Researcher: This site mixes charged, small polar and hydrophobic side chains on a largely helical surface, so a binder must cover the greasy parts without leaving buried polar groups unpaired. The target is a winged helix-turn-helix domain-containing protein from Bacteroidota.

Its sequence is: METIRIDSDAGIIWQVINDNKDIKITDLKKQTKMEIKNIYLALGWLARENKVLFSERENELAISLIQ

The starting nanobody, numbered sequentially along its chain, is: DVQLVESGGGLVQAGGSLRLSCAASGFTFDDHGMYWGRQAPGKGREWVSGINSSGRYTAYASSVKGRFTISRDNAKNTLYLQMNNLKPEDTALYYCVKPGPRPGGSYGGDDRDNYWGQGTQVTVSS

Co-folded model of the target and the binder:
């Protein structure tokens, strides 16, 4: 069984959000090629660390960084 | 204790290719995500590409996407960066980066809590 390393996945997610300023969840999936479950786990990790903000754009979840 | 040793840099003509390697020691390599960073003359450090601990997920700065490929070999404790279609603006000192420890660890290539190698120079002539 493959161990999910949420912290290292969160690092990937953080970098992609940083490069795009603000990104919708579907674009985040396209850019990382991550399974959606692992994206949400990583986003939960970043949210617990107060690194991200969630918003709604065009009826879709969007994510940006807390500066 | 943590050691990151980059190699594979050099002088190359625009349009050319180079493959960078980073030999890692002093930590459990496959427990950590890894990054490449770079610093061009007169500029700050810039994140280039990242890879998660298993190598399954990768990400790229928009300036290098489609031209650079990050990979890792966890059996050899080695990180790679394949650089194709090189441009003069890619000229920089390229660094292998290990994230710092948690909870003080940082995401990104320019955080002072990260471990950086000494770098390998890439120079792209026009």
């Amino acid at each position: 069984m493959e161990t999910i390393r949420i912290d290292s996945d969160a690092g990937i997610i953080w970098q992609v959000i940083n490069d795009n300023k603000d990104i919708k969840i579907t674009d985040l999936k396209k850019q990382t090629k991550m399974e959606i479950k692992n994206i949400y786990l990583a986003l939960g990790w970043l949210a617990r660390e107060n690194k991200v903000l969630f918003s709604e754009r065009e009826n879709e979840l969007a994510i940006s960084l807390i500066q | 204790d943590v050691q990151l040793v980059e190699s594979g840099g050099g002088l190359v003509q625009a349009g050319g290719s180079l493959r960078l390697s980073c030999a890692a020691s002093g930590f459990t390599f496959d427990d950590h995500g890894m990054y490449w960073g770079r610093q061009a003359p007169g500029k700050g450090r810039e994140w280039v590409s990242g890879i998660n601990s298993s190598g399954r997920y990768t990400a790229y700065a928009s300036s290098v996407k489609g031209r650079f490929t990050i990979s890792r070999d966890n059996a050899k404790n080695t990180l790679y960066l394949q650089m194709n279609n090189l441009k003069p603006e890619d000229t920089a000192l390229y660094y292998c980066v290990k994230p710092g420890p948690r909870p003080g660890g940082s995401y990104g290539g320019d955080d002072r809590d990260n471990y950086w190698g000494q770098g390998t120079q890439v120079t792209v002539s026009s």

Modeller: All structures and binding effects here are computed estimates, untested by experiment. Each mutant is compared with the parent sequence, the best design so far.

Researcher: In the binder, CDR2 Arg56 forms salt bridges with target Glu2 and Glu35, while CDR3 Gly108 grazes target Trp14. Does R56S/G108I leave binding intact?

Modeller: No, it is predicted to impair binding, and the mutant has no reliable placement. Lost charge pairing or added bulk could be responsible.

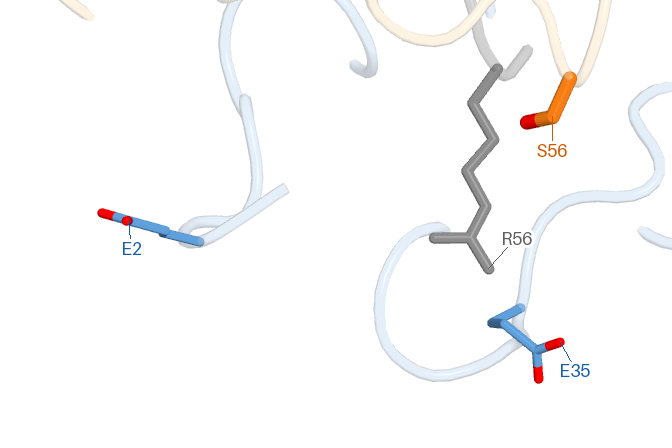
R56S beside target Glu2 and Glu35, with the old side chain gray, the new orange and target residues blue. Throughout, dashed lines are the polar contacts of just the one model drawn; the text goes by what most predictions agree on, which may be fewer bonds.

Researcher: CDR2 Ser53 rests against target Arg5 and hydrogen-bonds to target Ser8, including through backbone. Does S53R enhance binding?

Modeller: No, modelled binding falls sharply. The pose is uncertain, but arginine probably cannot match serine's close bonding geometry, and it brings positive charge toward Arg5.

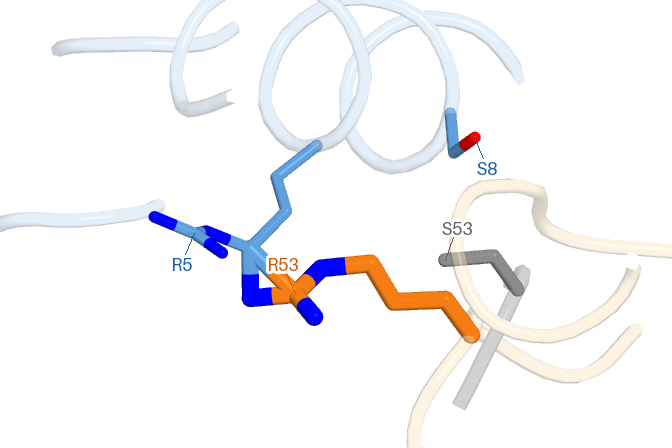
S53R with target Arg5 and Ser8.

Researcher: N52Q/S53W replaces binder Ser53 and its neighbour Asn52, which contacts target Ser8 and hydrogen-bonds to target Asp9. Is this mutant predicted to be the better binder?

Modeller: No, it is predicted far worse, without a dependable pose. Enlarging both residues may disrupt their hydrogen bonds.

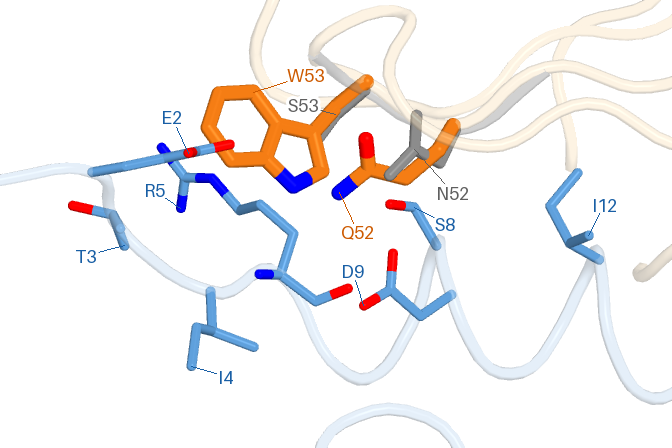
N52Q/S53W laid onto the parent pose, near target Arg5, Ser8 and Asp9.

Researcher: CDR3 Arg102 lies against target Trp45 and pairs with target Glu49. Tell me whether R102F/G108Q, which also replaces the glycine near target Trp14, affects binding.

Modeller: It seems to: predicted binding weakens, and the new contacts are unclear. Phenylalanine cannot keep the salt bridge, though replacing Gly108 may also contribute.

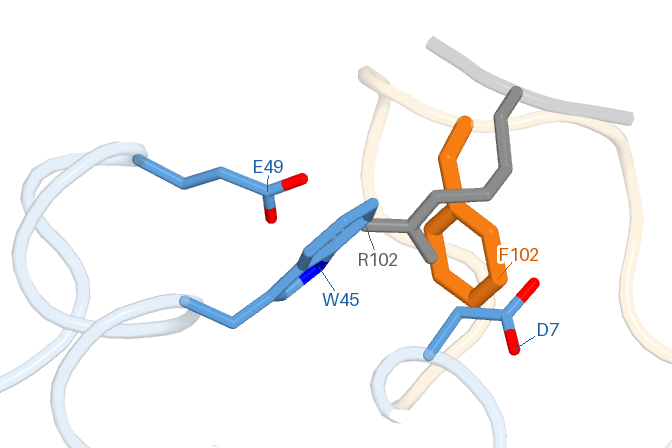
R102F with target Asp7, Trp45 and Glu49.

Researcher: CDR1 Gly33 only brushes target Ser8. Describe how G33Q binds compared with the parent sequence.

Modeller: It is expected to bind much more weakly. No clear pose emerges, but there may be little room for a side chain so near the target helix.

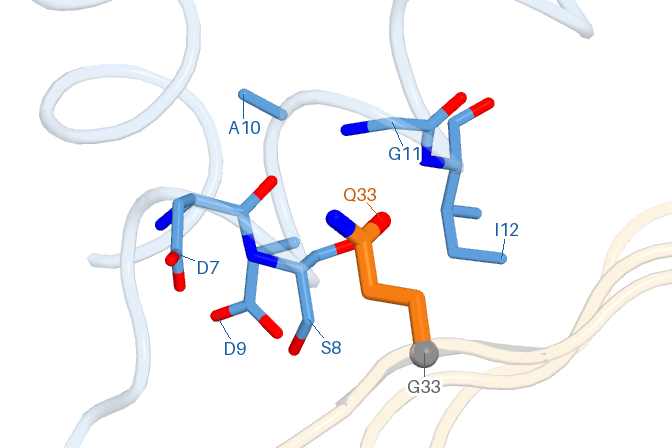
G33Q laid onto the parent pose, near target Ser8, Gly11 and Ile12.

Researcher: CDR3 Tyr107 nestles against target Ala10, Gly11, Trp14 and Leu46 and hydrogen-bonds to target Trp45. Does Y107F hold on more tightly?

Modeller: Seemingly not; its predicted grip loosens, and its placement is uncertain. Only the hydroxyl is removed, suggesting that hydrogen bonding helps seat the ring.

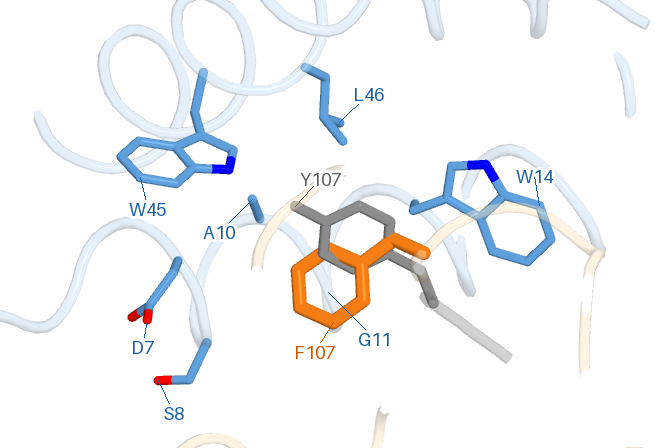
Y107F among target Ala10, Gly11, Trp14, Trp45 and Leu46.

Researcher: In CDR2, Ser54 grazes target Glu2, while Tyr57 lies against target Asp9, Met34 and Asn38, hydrogen-bonding to the last. Does S54D/Y57H leave binding intact?

Modeller: Yes, and predicted binding improves greatly, so this becomes the parent sequence. Binder Asp54 forms a salt bridge with target Arg5, and His57 keeps tyrosine's neighbours but hydrogen-bonds to Asp9 instead. Elsewhere in the binder, Asp31 loses its salt bridge to Arg5, Ser53 stops resting against that arginine, and Arg56 gives up target Glu35 and sits near Arg5's like charge. The new pairings apparently outweigh these costs, but neither change can be credited alone.

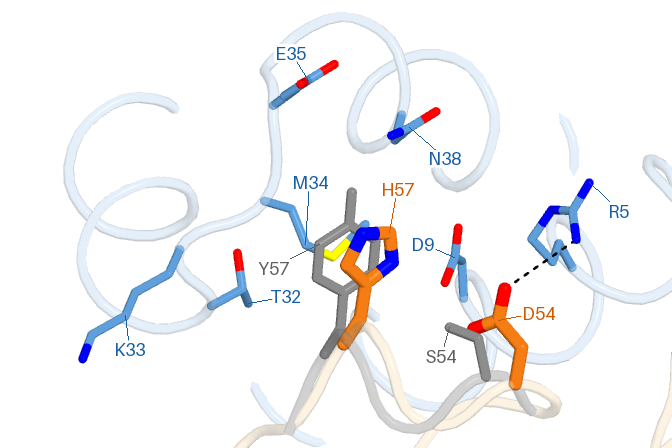
S54D/Y57H with target Arg5, Asp9, Met34 and Asn38.

Researcher: CDR1 Asp30 scarcely reaches target Ile4. Does D30S enhance binding?

Modeller: No, computed binding is essentially unaltered, and the change is not kept. Serine stays just as peripheral, which probably explains this, although binder Pro103 gains contact with target Glu49.

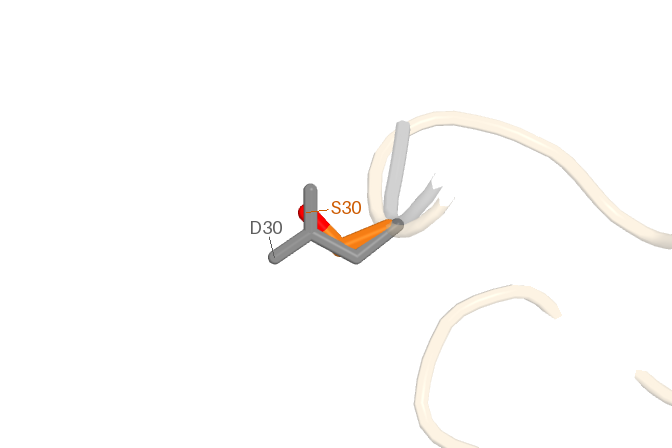
D30S, with no target residue close enough to be drawn.

Researcher: D30I/G50F replaces the same aspartate along with CDR2 Gly50, which skims target Ile12. Is it predicted to be the better binder?

Modeller: No, it is predicted far worse and cannot be placed reliably. Since position 30 tolerates serine, crowding by the phenylalanine is plausible, but isoleucine could also be at fault.

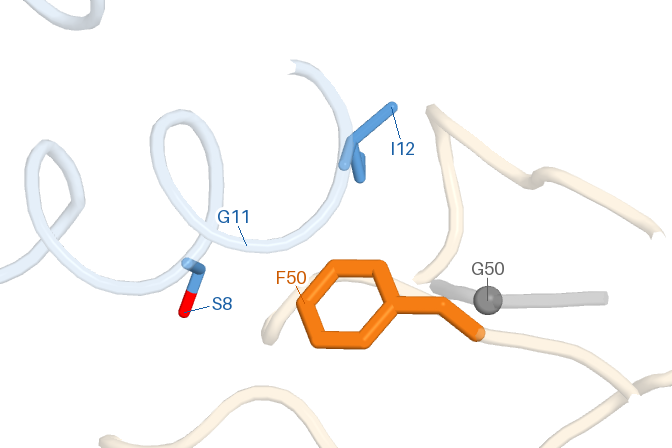
G50F with target Ser8, Gly11 and Ile12.

Researcher: G33Y puts a ring on the binder glycine beside target Ser8. Tell me whether it affects binding.

Modeller: It seems to: modelled binding weakens greatly. Tyrosine presses against target Ser8, Gly11 and Ile12, and binder Ala59 also reaches Ile12. Binder Arg56 leaves target Arg5, but His57 loses its packing against target Asp9 and Asn38. As with glutamine, making room for a side chain may unsettle the surrounding fit.

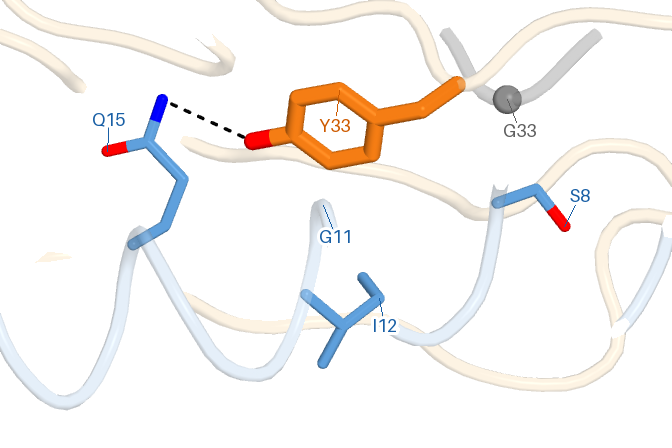
G33Y with target Ser8, Gly11, Ile12 and Gln15.

Researcher: G33D/S53D alters that glycine and the serine hydrogen-bonded to target Ser8. Describe how it binds compared with the parent sequence.

Modeller: It is predicted to bind far more weakly, with no trustworthy pose. Both positions may simply need small residues, and acids near target Asp7 and Asp9 could add repulsion.

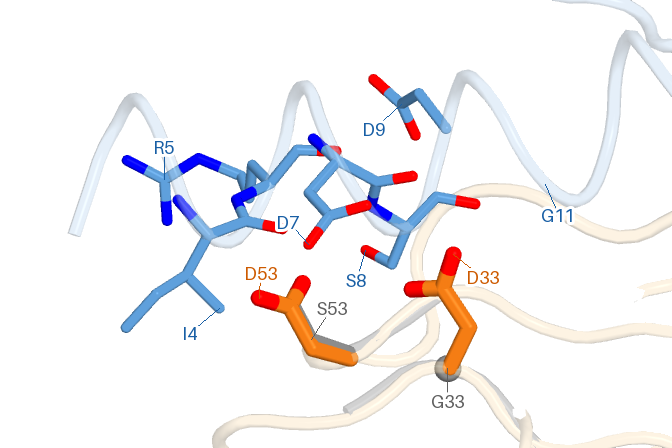
G33D/S53D laid onto the parent pose, near target Arg5, Asp7, Ser8 and Asp9.

Researcher: N52S shortens the binder asparagine that touches target Ser8 and bonds to Asp9. Does this mutant hold on more tightly?

Modeller: Seemingly not; its computed grip loosens severely. The contacts are unresolved, but serine may fall short of Asp9. The earlier glutamine mutant, though it carries a second change, also fits a need for asparagine's particular reach.

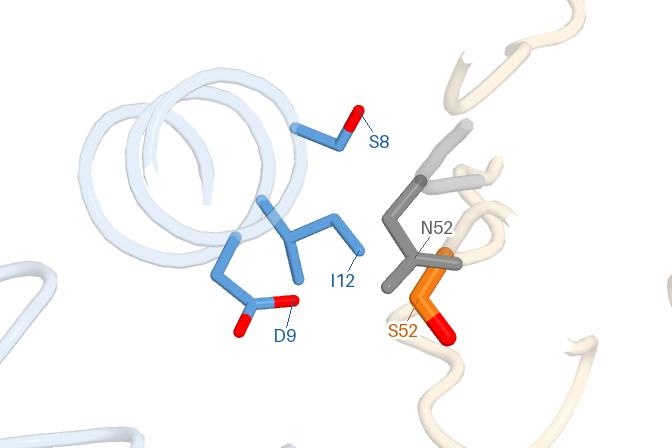
N52S with target Ser8, Asp9 and Ile12.

Researcher: In this parent, binder Ser53 still bonds to target Ser8, and Tyr107 bonds to target Asp7 and Trp45 from its hydrophobic seat. Does S53Q/Y107W leave binding intact?

Modeller: No, predicted binding is badly impaired. Glutamine touches target Arg5 and bonds to Ser8, but the backbone hydrogen bond disappears. Tryptophan trades all of tyrosine's contacts for target Gln15, suggesting it is too large for that seat. Binder Pro103 meets target Trp45, while His57 loses packing against target Asp9. Either change could drive the loss.

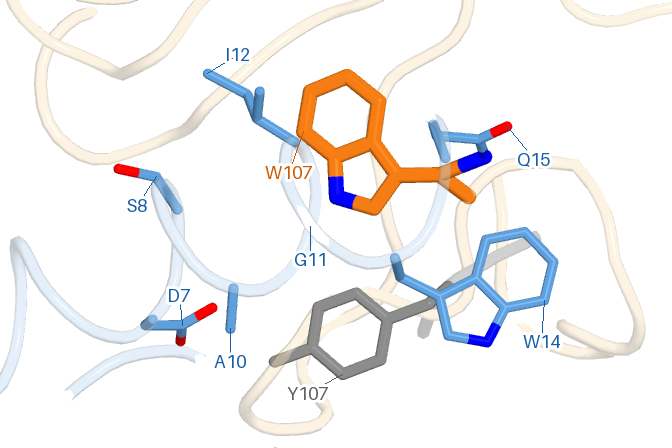
Y107W with target Asp7, Ala10, Gly11, Trp14 and Gln15.

Researcher: G50S adds a small side chain to the binder glycine that skims target Ile12. Does it enhance binding?

Modeller: Yes, it enhances predicted binding and joins the parent sequence. Ser50 settles against Ile12, binder Asn52 now does too, and framework Trp47 gains contact with target Val16. Serine seems to fill a gap that may be too narrow for phenylalanine.

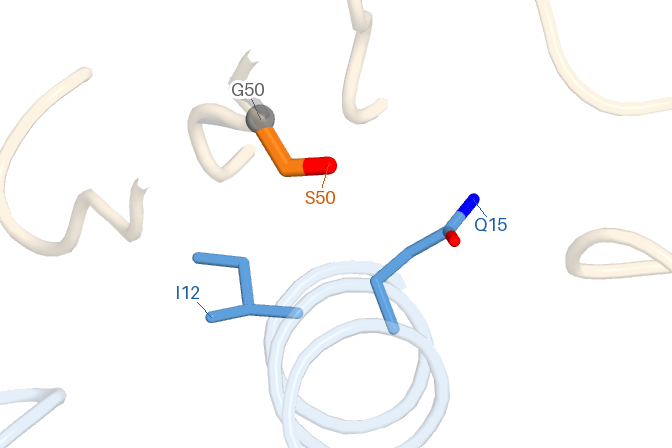
G50S with target Ile12 and Gln15.

Researcher: CDR1 Asp31 now rests against target Ile4. Is D31E predicted to be the better binder?

Modeller: No, it is predicted comparable, so aspartate stays. Glutamate keeps the same charge and contact, and the extra length apparently adds nothing.

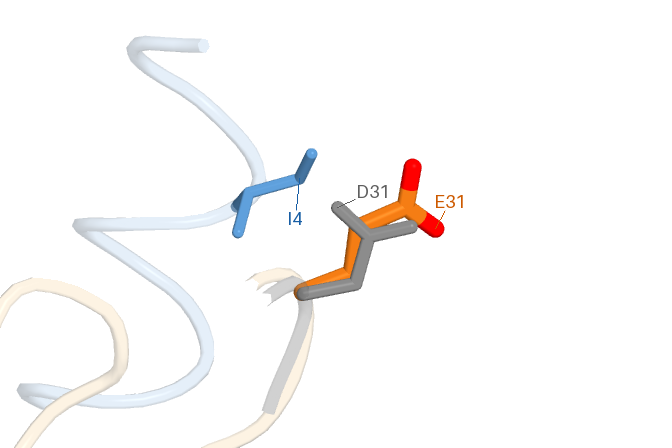
D31E beside target Ile4.

Researcher: CDR1 Tyr35 makes only glancing contact with target Gln15. Tell me whether Y35R affects binding.

Modeller: It doesn't appear to in the predictions, so tyrosine stays. Arginine hardly engages Gln15 either. Binder Tyr107 gains contact with target Glu49 while Ser62 loses its backbone hydrogen bond to target Asp19, and these shifts may cancel.

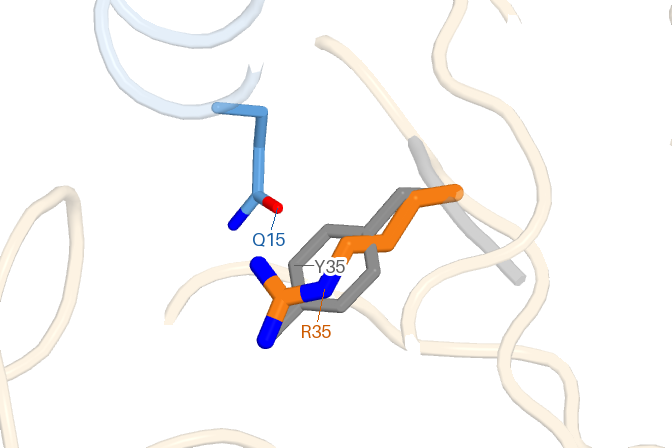
Y35R beside target Gln15.

Researcher: Which design comes out best overall?

Modeller: G50S/S54D/Y57H, which is predicted to bind far better than the starting nanobody, with moderate confidence in its modelled interface.

Its sequence is: DVQLVESGGGLVQAGGSLRLSCAASGFTFDDHGMYWGRQAPGKGREWVSSINSDGRHTAYASSVKGRFTISRDNAKNTLYLQMNNLKPEDTALYYCVKPGPRPGGSYGGDDRDNYWGQGTQVTVSS

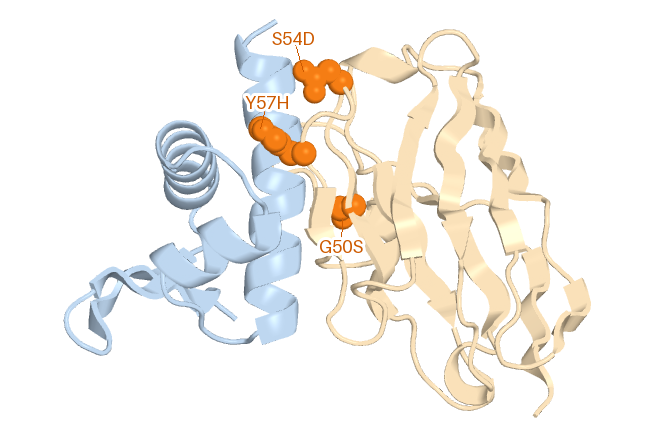
The final complex, with the target pale blue, the binder pale orange and the G50S/S54D/Y57H side chains as orange spheres.

Researcher: What does this target want from a binder?

Modeller: The predictions favor compact polar residues in CDR2: Ser50 against target Ile12, Asn52 bonding to target Asp9, and Ser53 bonding to target Ser8. They favor Asp54 and His57 as a pair, although only histidine's contacts remain evident in the final model. In CDR3, they favor tyrosine at 107, its ring against target Ala10, Gly11, Trp14 and Leu46 and its hydroxyl available for hydrogen bonding, and probably arginine at 102, pairing with target Asp7 and Glu49. Framework Trp47 covers target Gln15, Val16 and Asp19, while binder Ser62 and Lys65 bond to target Asp19 and Gln31.

The predictions argue against adding a side chain at binder position 33, resizing Asn52, enlarging Ser53 or removing Tyr107's hydroxyl. Bulk at 50, 107 or 108 is also suspect, though seen only alongside other changes, and the single changes at 30, 31 and 35 offer no predicted gain.